# Mutating a minibinder against meiosis-specific nuclear structural protein 1

The target, from meiosis-specific nuclear structural protein 1: MRARMMRARTREERMFKQIFEEGIELQKARFREERAYAKELRQEHQRKHRDELESMENYYKNQFSLLAETLAQERHEIQVRKKAQEKALQKMKRELRSKMEREIGELQKIIIQNDDDDYFWDLEAERLRGKVQMASFQYSTSHLP

The starting binder, 92 residues long: GDDDDDDDGKKKRKRIMIILLIKLYQALMELQIAVNDDDADDKEVAKLIAEIMLLLELLKLFRKMKKNGDGDEKIKKEIEKAFEELIKLKKN

Backbone model:
């Protein structure tokens, strides 16, 4: 009788201990599930955020690349235009120099023919003075404030 | 009357006047080029205009010497002064 009562008490104690330990393991399992779910949600949110930033980064990289290409093209066109303008200016300089050299050559002939003619010298001096005044005025209008 | 000295002096004056006129046309050519050159240096153009004005003054003085005679010391001094200004201008 005594041995049976002690055996029953011991069995009851093991049963309570087993129930308590199973309860703790259930709580541990639920906690692990809750942490895993929270981790998964955090990772999903982080992944979506990374995808959005990557998409924005790619968009701006593409826009910057297009801008760089456009600016390079405009720079090239400006250089081509500048070269054409310089070439036209050099051509105009050569033509003007050739014209003036021809006029000097013609004037040398006229000077030799008329070197004792006071009327020629008076007219020529006034003509040249007028040309100087005109050229000076034209220079001032084009180059000076 | 018929002195070779008068002919020699007249030839020298004519030669100088021809040289002055040619230099004047050359300088005017340079000024006309500068009018059409956006990159022309204002300081050099001002010197060029000053040179042209001195050449015109020299031509005027040599013509006065022809009319008044080669012995006019006042005109000779004015010519010397103008040449000195021209040389000074060309050095700078």
């Amino acid at each position: 009788m005594r041995a049976r009562m002690m055996r029953a008490r011991t069995r009851e104690e093991r049963m309570f201990k087993q129930i308590f330990e199973e309860g703790i393991e259930l709580q541990k399992a639920r906690f692990r599930e809750e942490r895993a779910y929270a981790k998964e949600l955090r990772q999903e949110h982080q992944r979506k955020h990374r995808d959005e930033l990557e998409s924005m980064e790619n968009y701006y990289k593409n826009q910057f690349s297009l801008l760089a290409e456009t600016l390079a093209q405009e720079r090239h066109e400006i250089q081509v235009r500048k070269k054409a303008q310089e070439k036209a200016l050099q051509k105009m300089k050569r033509e003007l120099r050739s014209k003036m050299e021809r006029e000097i050559g013609e004037l040398q002939k006229i000077i030799i023919q008329n070197d004792d003619d006071d009327y020629f010298w008076d007219l020529e001096a006034e003509r040249l003075r007028g040309k100087v005044q005109m050229a000076s005025f034209q220079y001032s209008t084009s180059h000076l404030p | 009357g018929d002195d070779d000295d008068d002919d020699d002096g007249k030839k020298k004056r004519k030669r100088i006047m021809i040289i002055l006129l040619i230099k004047l046309y050359q300088a005017l050519m340079e000024l006309q080029i500068a009018v059409n050159d956006d990159d022309a240096d204002d300081k050099e153009v001002a010197k060029l205009i000053a040179e042209i004005m001195l050449l015109l003054e020299l031509l005027k003085l040599f013509r006065k010497m022809k009319k008044n005679g080669d012995g006019d010391e006042k005109i000779k001094k004015e010519i010397e002064k103008a040449f000195e200004e021209l040389i000074k201008l060309k050095k700078n």

The site was a mostly helical stretch of the target from Leu89 to Leu144, mixing hydrophobic and charged side chains and interrupted by an acidic loop at Asp115 to Asp117. The binder met it with two helices.

All structures and binding outcomes here were computed, not measured. Each step mutated the best binder so far, called the parent sequence, and was compared with it.

## Step 1: D42E and R63K

Binder Asp42 hydrogen-bonded to target Tyr139, while binder Arg63 lay against target Trp121 and formed a salt bridge with Asp122. Together, D42E and R63K were predicted to be detrimental to binding, and the parent sequence stayed. No reliable pose emerged. Both charges were conserved, so side-chain length or shape may have mattered at either position.

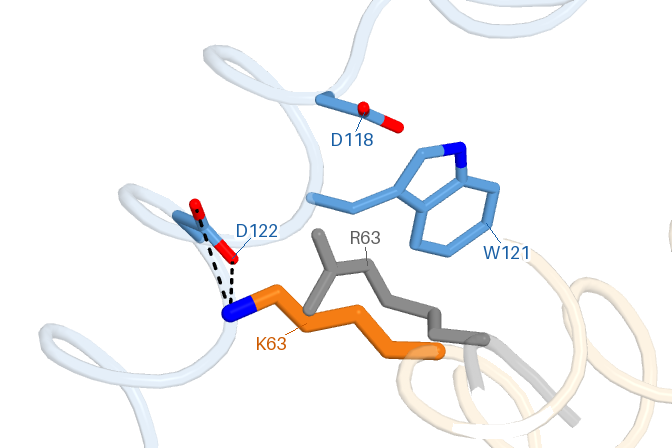
R63K beside target Asp118, Trp121 and Asp122, with the old side chain gray, the new one orange and target residues blue. Dashes in these pictures mark polar contacts in a single prediction; only those that persist from model to model count as bonds in the text.

## Step 2: D38T

Asp38, in a binder loop, only grazed target His143. For D38T, predicted binding held about steady, and the mutation was not kept. Threonine made equally marginal contact, suggesting that this side chain contributed little.

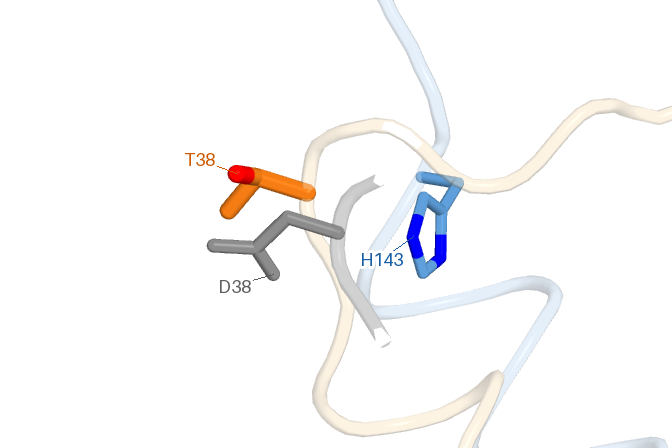
D38T with target His143.

## Step 3: L28I

Leu28, on the binder's first helix, rested against target Lys131 and Val132. Following L28I, the target was predicted to be bound better, and this became the parent sequence. Isoleucine touched target Leu128 and Val132. Branching closer to the backbone may have suited this hydrophobic pair.

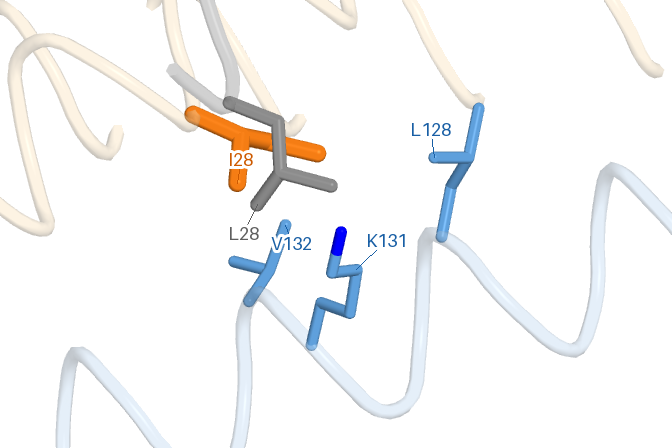
L28I with target Leu128, Lys131 and Val132.

## Step 4: M29Y

Neighboring binder Met29 contacted target Leu96, Arg97 and Met100. When M29Y was introduced, the modelled grip tightened, and the mutation was carried forward. Tyrosine kept those contacts and hydrogen-bonded to the backbone of target Lys93. Its broad ring probably covered the patch well, with the hydroxyl offering a polar anchor.

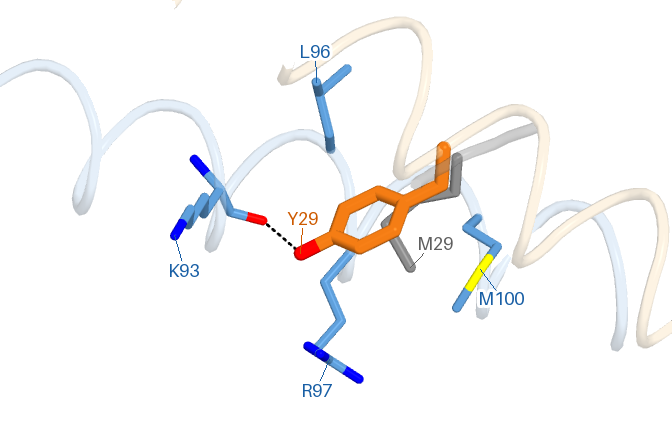
M29Y with target Lys93, Leu96, Arg97 and Met100.

## Step 5: L56F

Leu56, on the binder's second helix, leaned on target Arg129. The L56F mutation left predicted affinity about the same and was set aside. Phenylalanine additionally reached target Leu128 and Val132, but binder Leu59 lost contact with target Trp121. The gains and losses may have cancelled.

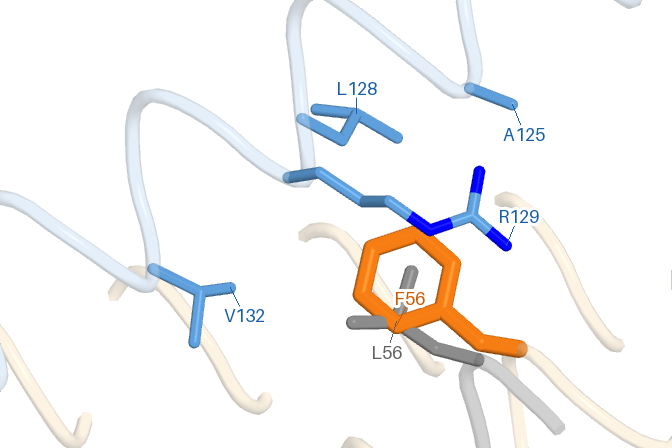
L56F with target Ala125, Leu128, Arg129 and Val132.

## Step 6: Y29E

Binder Tyr29 covered target Leu96, Arg97 and Met100 and bonded to the Lys93 backbone. The Y29E change hurt predicted binding severely and was discarded. The complex could not be modelled with confidence. Despite the positive charges nearby, glutamate probably lacked the nonpolar surface that both methionine and tyrosine supplied.

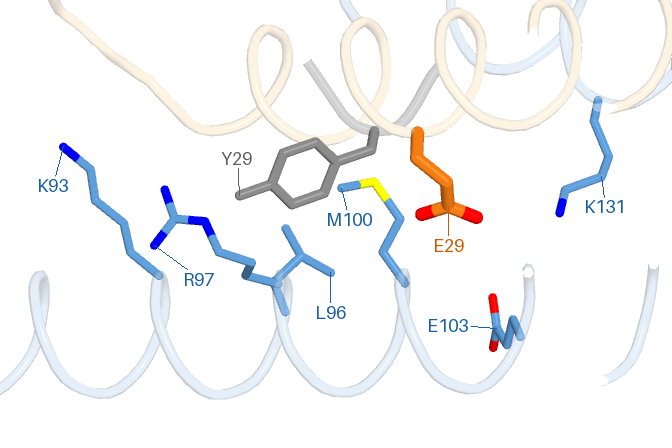
Y29E amid target Lys93, Leu96, Arg97, Met100, Glu103 and Lys131.

## Step 7: Y25D and D42Y

Binder Tyr25 nestled among target Glu103, Ile104, Leu107 and Leu128, hydrogen-bonding to Glu124 and Arg127. Binder Asp42 bonded to target Tyr139. Applied together, Y25D and D42Y were predicted to be highly detrimental, and neither was kept. There was no dependable pose to inspect. A short acid seemed ill-suited to a hydrophobic pocket edged by glutamates, but losing Asp42 could also have contributed.

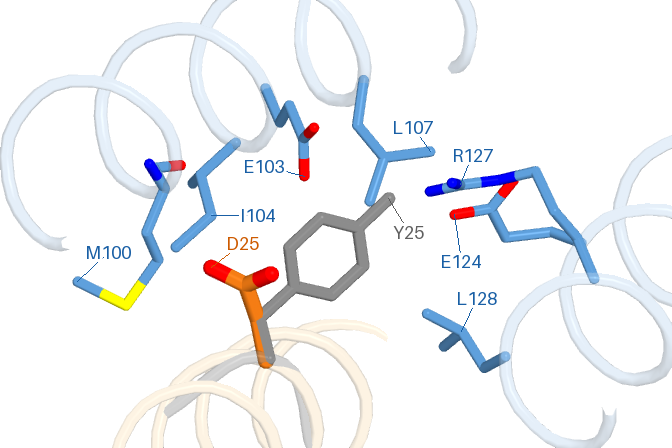
Y25D laid onto the parent sequence's pose, among target Met100, Glu103, Ile104, Leu107, Glu124, Arg127 and Leu128.

## Step 8: I22T and V45N

Binder Ile22 touched target Ile104, and binder Val45 touched target Tyr139. For I22T with V45N, predicted binding was far lower, so the parent sequence stood. The binder's placement became uncertain. Both mutations made a hydrophobic contact residue polar, a plausible cost that could not be assigned to either alone.

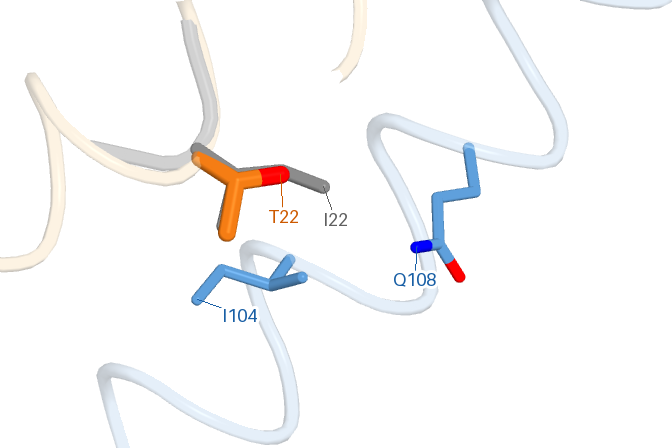
I22T with target Ile104 and Gln108.

## Step 9: L31T and R63Y

Binder Leu31 sat against target Ala135, while binder Arg63 engaged target Trp121 and Asp122. Following L31T and R63Y, the target was expected to be bound much less well, and both were dropped. No trustworthy pose resulted. Threonine may have been too small and polar, or the tyrosine ring too rigid to fit.

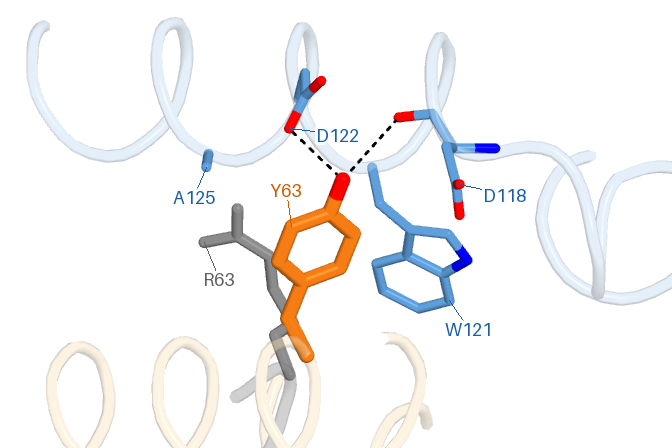
R63Y with target Asp118, Trp121, Asp122 and Ala125.

## Step 10: I52W and K66R

Binder Ile52 contacted target Val132, and binder Lys66 formed salt bridges with target Asp116 and Asp118. With I52W and K66R, the modelled grip loosened, and the pair was rejected. Tryptophan spread across target Leu128, Arg129 and Val132. Arginine kept the Asp116 bridge and bonded to the target's Asp115 backbone, but lost Asp118. Either that loss or crowding by tryptophan might have been responsible.

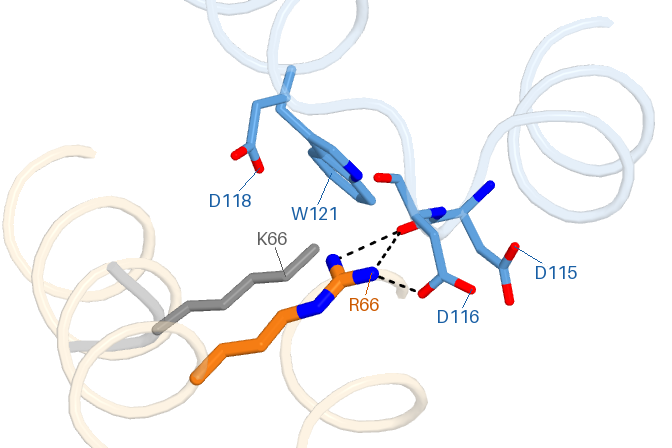
K66R with target Asp115, Asp116, Asp118 and Trp121.

## Step 11: Y25F

Binder Tyr25 combined ring packing with hydrogen bonds to target Glu124 and Arg127. The Y25F mutation badly compromised predicted affinity and was not retained. Phenylalanine still touched target Glu103, Ile104, Leu107 and Leu128, but both hydrogen bonds vanished. Since only the hydroxyl had been removed, this was good evidence that its bonds mattered and packing alone was insufficient.

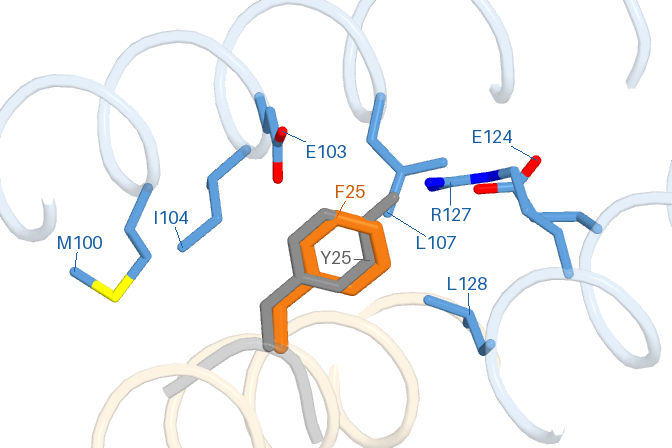
Y25F among target Met100, Glu103, Ile104, Leu107, Glu124, Arg127 and Leu128.

## Step 12: N36F and R63M

Binder Asn36 touched target Met92, and binder Arg63 still lay on target Trp121 and paired with Asp122. The combination of N36F and R63M helped predicted binding and became the parent sequence. Phenylalanine met Met92, while methionine stayed against Trp121 and Asp122 without a salt bridge. Better hydrophobic matching at either position could explain the gain. The bridge was dispensable in this combination, so its loss was a doubtful explanation for the earlier results at position 63.

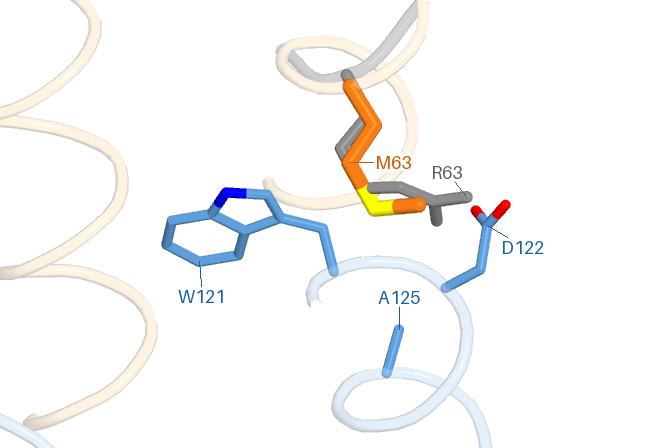
R63M with target Trp121, Asp122 and Ala125.

## Step 13: K14Q

Lys14, on the binder's first helix, formed a salt bridge with target Asp115. Applied to this binder, K14Q was predicted to be roughly neutral and was not adopted. Glutamine hydrogen-bonded to the Asp115 backbone instead, so one polar contact apparently stood in for another.

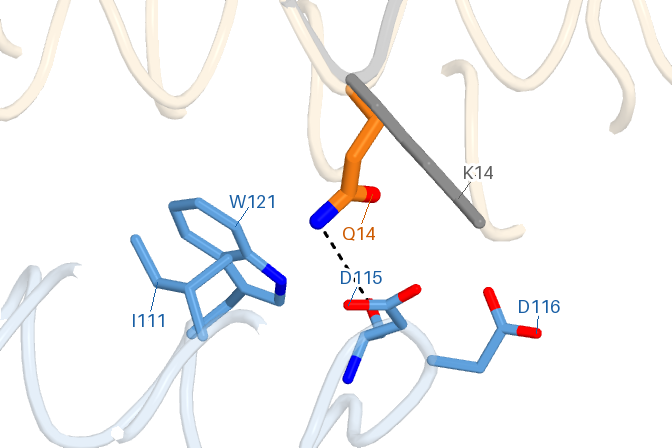
K14Q with target Ile111, Asp115, Asp116 and Trp121.

## Step 14: V45I

Val45, on the binder's second helix, rested on target Tyr139. For V45I, computed binding was lower, and valine stayed. Isoleucine still touched Tyr139, but binder Ala34 lost contact with that ring, and binder Asp37 lost its backbone hydrogen bond with target His143. The extra carbon may have nudged this end of the interface apart.

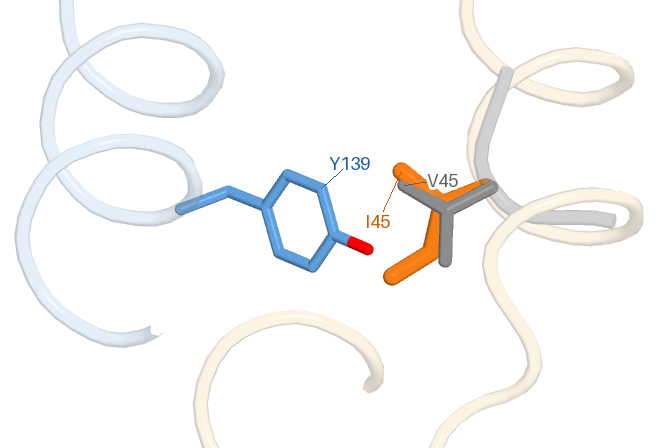
V45I with target Tyr139.

## Step 15: I49V

Binder Ile49 barely reached target Ser136. Following I49V, the target was predicted to be bound about as well as before, and the parent sequence was unchanged. Valine also just brushed Ser136, so there was probably little contact to lose.

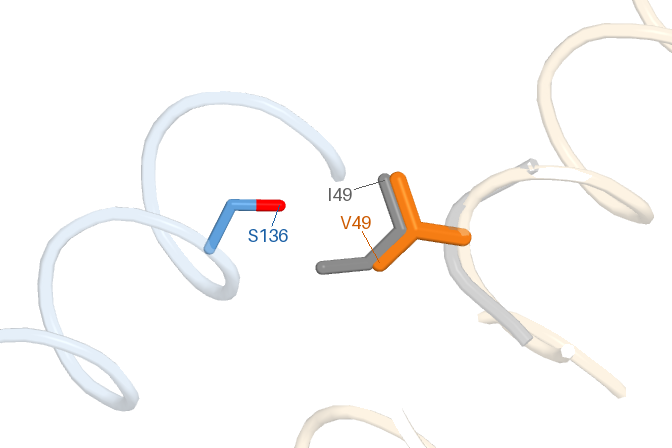
I49V with target Ser136.

## Step 16: I18T and I33V

On the binder's first helix, Ile18 contacted target Ile111, and Ile33 contacted target Lys93. With I18T and I33V, the modelled grip tightened, and both were carried forward. The smaller residues kept the same partners, while binder Leu59 gained contact with target Ala125. The helices may have settled differently, but the contacts did not clearly explain the gain or single out either mutation.

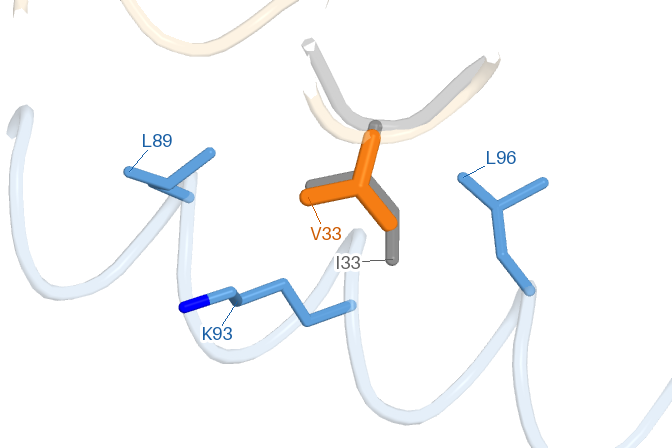
I33V with target Leu89, Lys93 and Leu96.

## Step 17: Y25R

Binder Tyr25 still sat against target Glu103, Ile104, Leu107 and Leu128, bonded to Glu124 and Arg127. The Y25R mutation compromised predicted affinity and was rejected. Arginine formed salt bridges with Glu103 and Glu124, but lost Leu107 and approached the positive charges of target Arg127 and Lys131. The bridges probably only partly offset that repulsion and the loss of tyrosine's ring and hydroxyl.

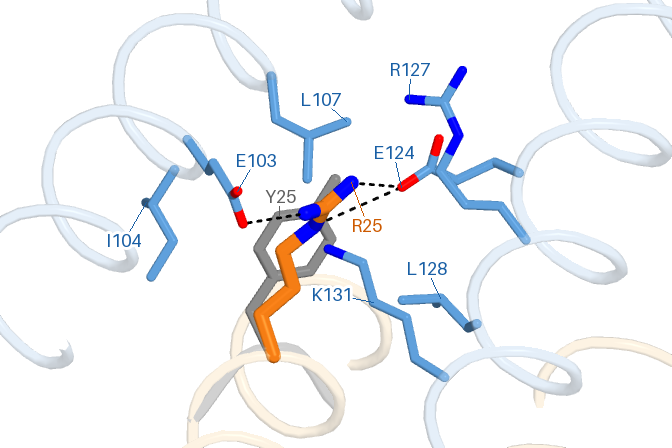
Y25R among target Glu103, Ile104, Leu107, Glu124, Arg127, Leu128 and Lys131.

## The final design

The best design came from step 16 and carried I18T, L28I, M29Y, I33V, N36F and R63M. It had a confidently modelled interface and was predicted to bind far better than the starting binder.

Its sequence: GDDDDDDDGKKKRKRIMTILLIKLYQAIYELQVAVFDDDADDKEVAKLIAEIMLLLELLKLFMKMKKNGDGDEKIKKEIEKAFEELIKLKKN

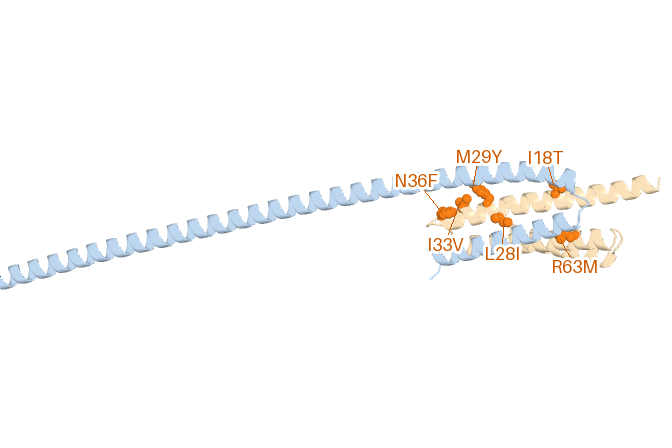
The whole final complex, with the target pale blue, the binder pale orange and side chains that differ from the start as orange spheres.

## What this target wants from a binder

The predictions favored tyrosine at binder position 25, with its ring against target Ile104, Leu107 and Leu128 and its hydroxyl bonded to Glu124 and Arg127. They favored isoleucine at binder position 28, facing target Leu128 and Val132, and tyrosine at 29, covering target Leu96, Arg97 and Met100. The bond from Tyr29 to the target's Lys93 backbone was absent from the final model, so coverage may have mattered more.

Near target Tyr139, the models preferred compact binder Val45 and retained binder Asp42, though the latter was never tested alone. Two pairs of binder residues were favored without individual credit: hydrophobic Phe36 and Met63, facing target Met92 and Trp121, and small Thr18 and Val33, facing target Ile111 and Lys93. Binder Lys14 and Lys66 complemented the acidic stretch from target Asp115 to Asp118, although glutamine served about as well at 14. Binder positions 38, 49 and 56 tolerated the replacements tried.

The predictions argued against removing the binder's Tyr25 hydroxyl, placing charge at 25 or an acid at 29, and enlarging Val45. More tentatively, they disfavored polar replacements for binder Ile22, Leu31 and Val45. Extra contacts or salt bridges did not by themselves ensure better predicted binding.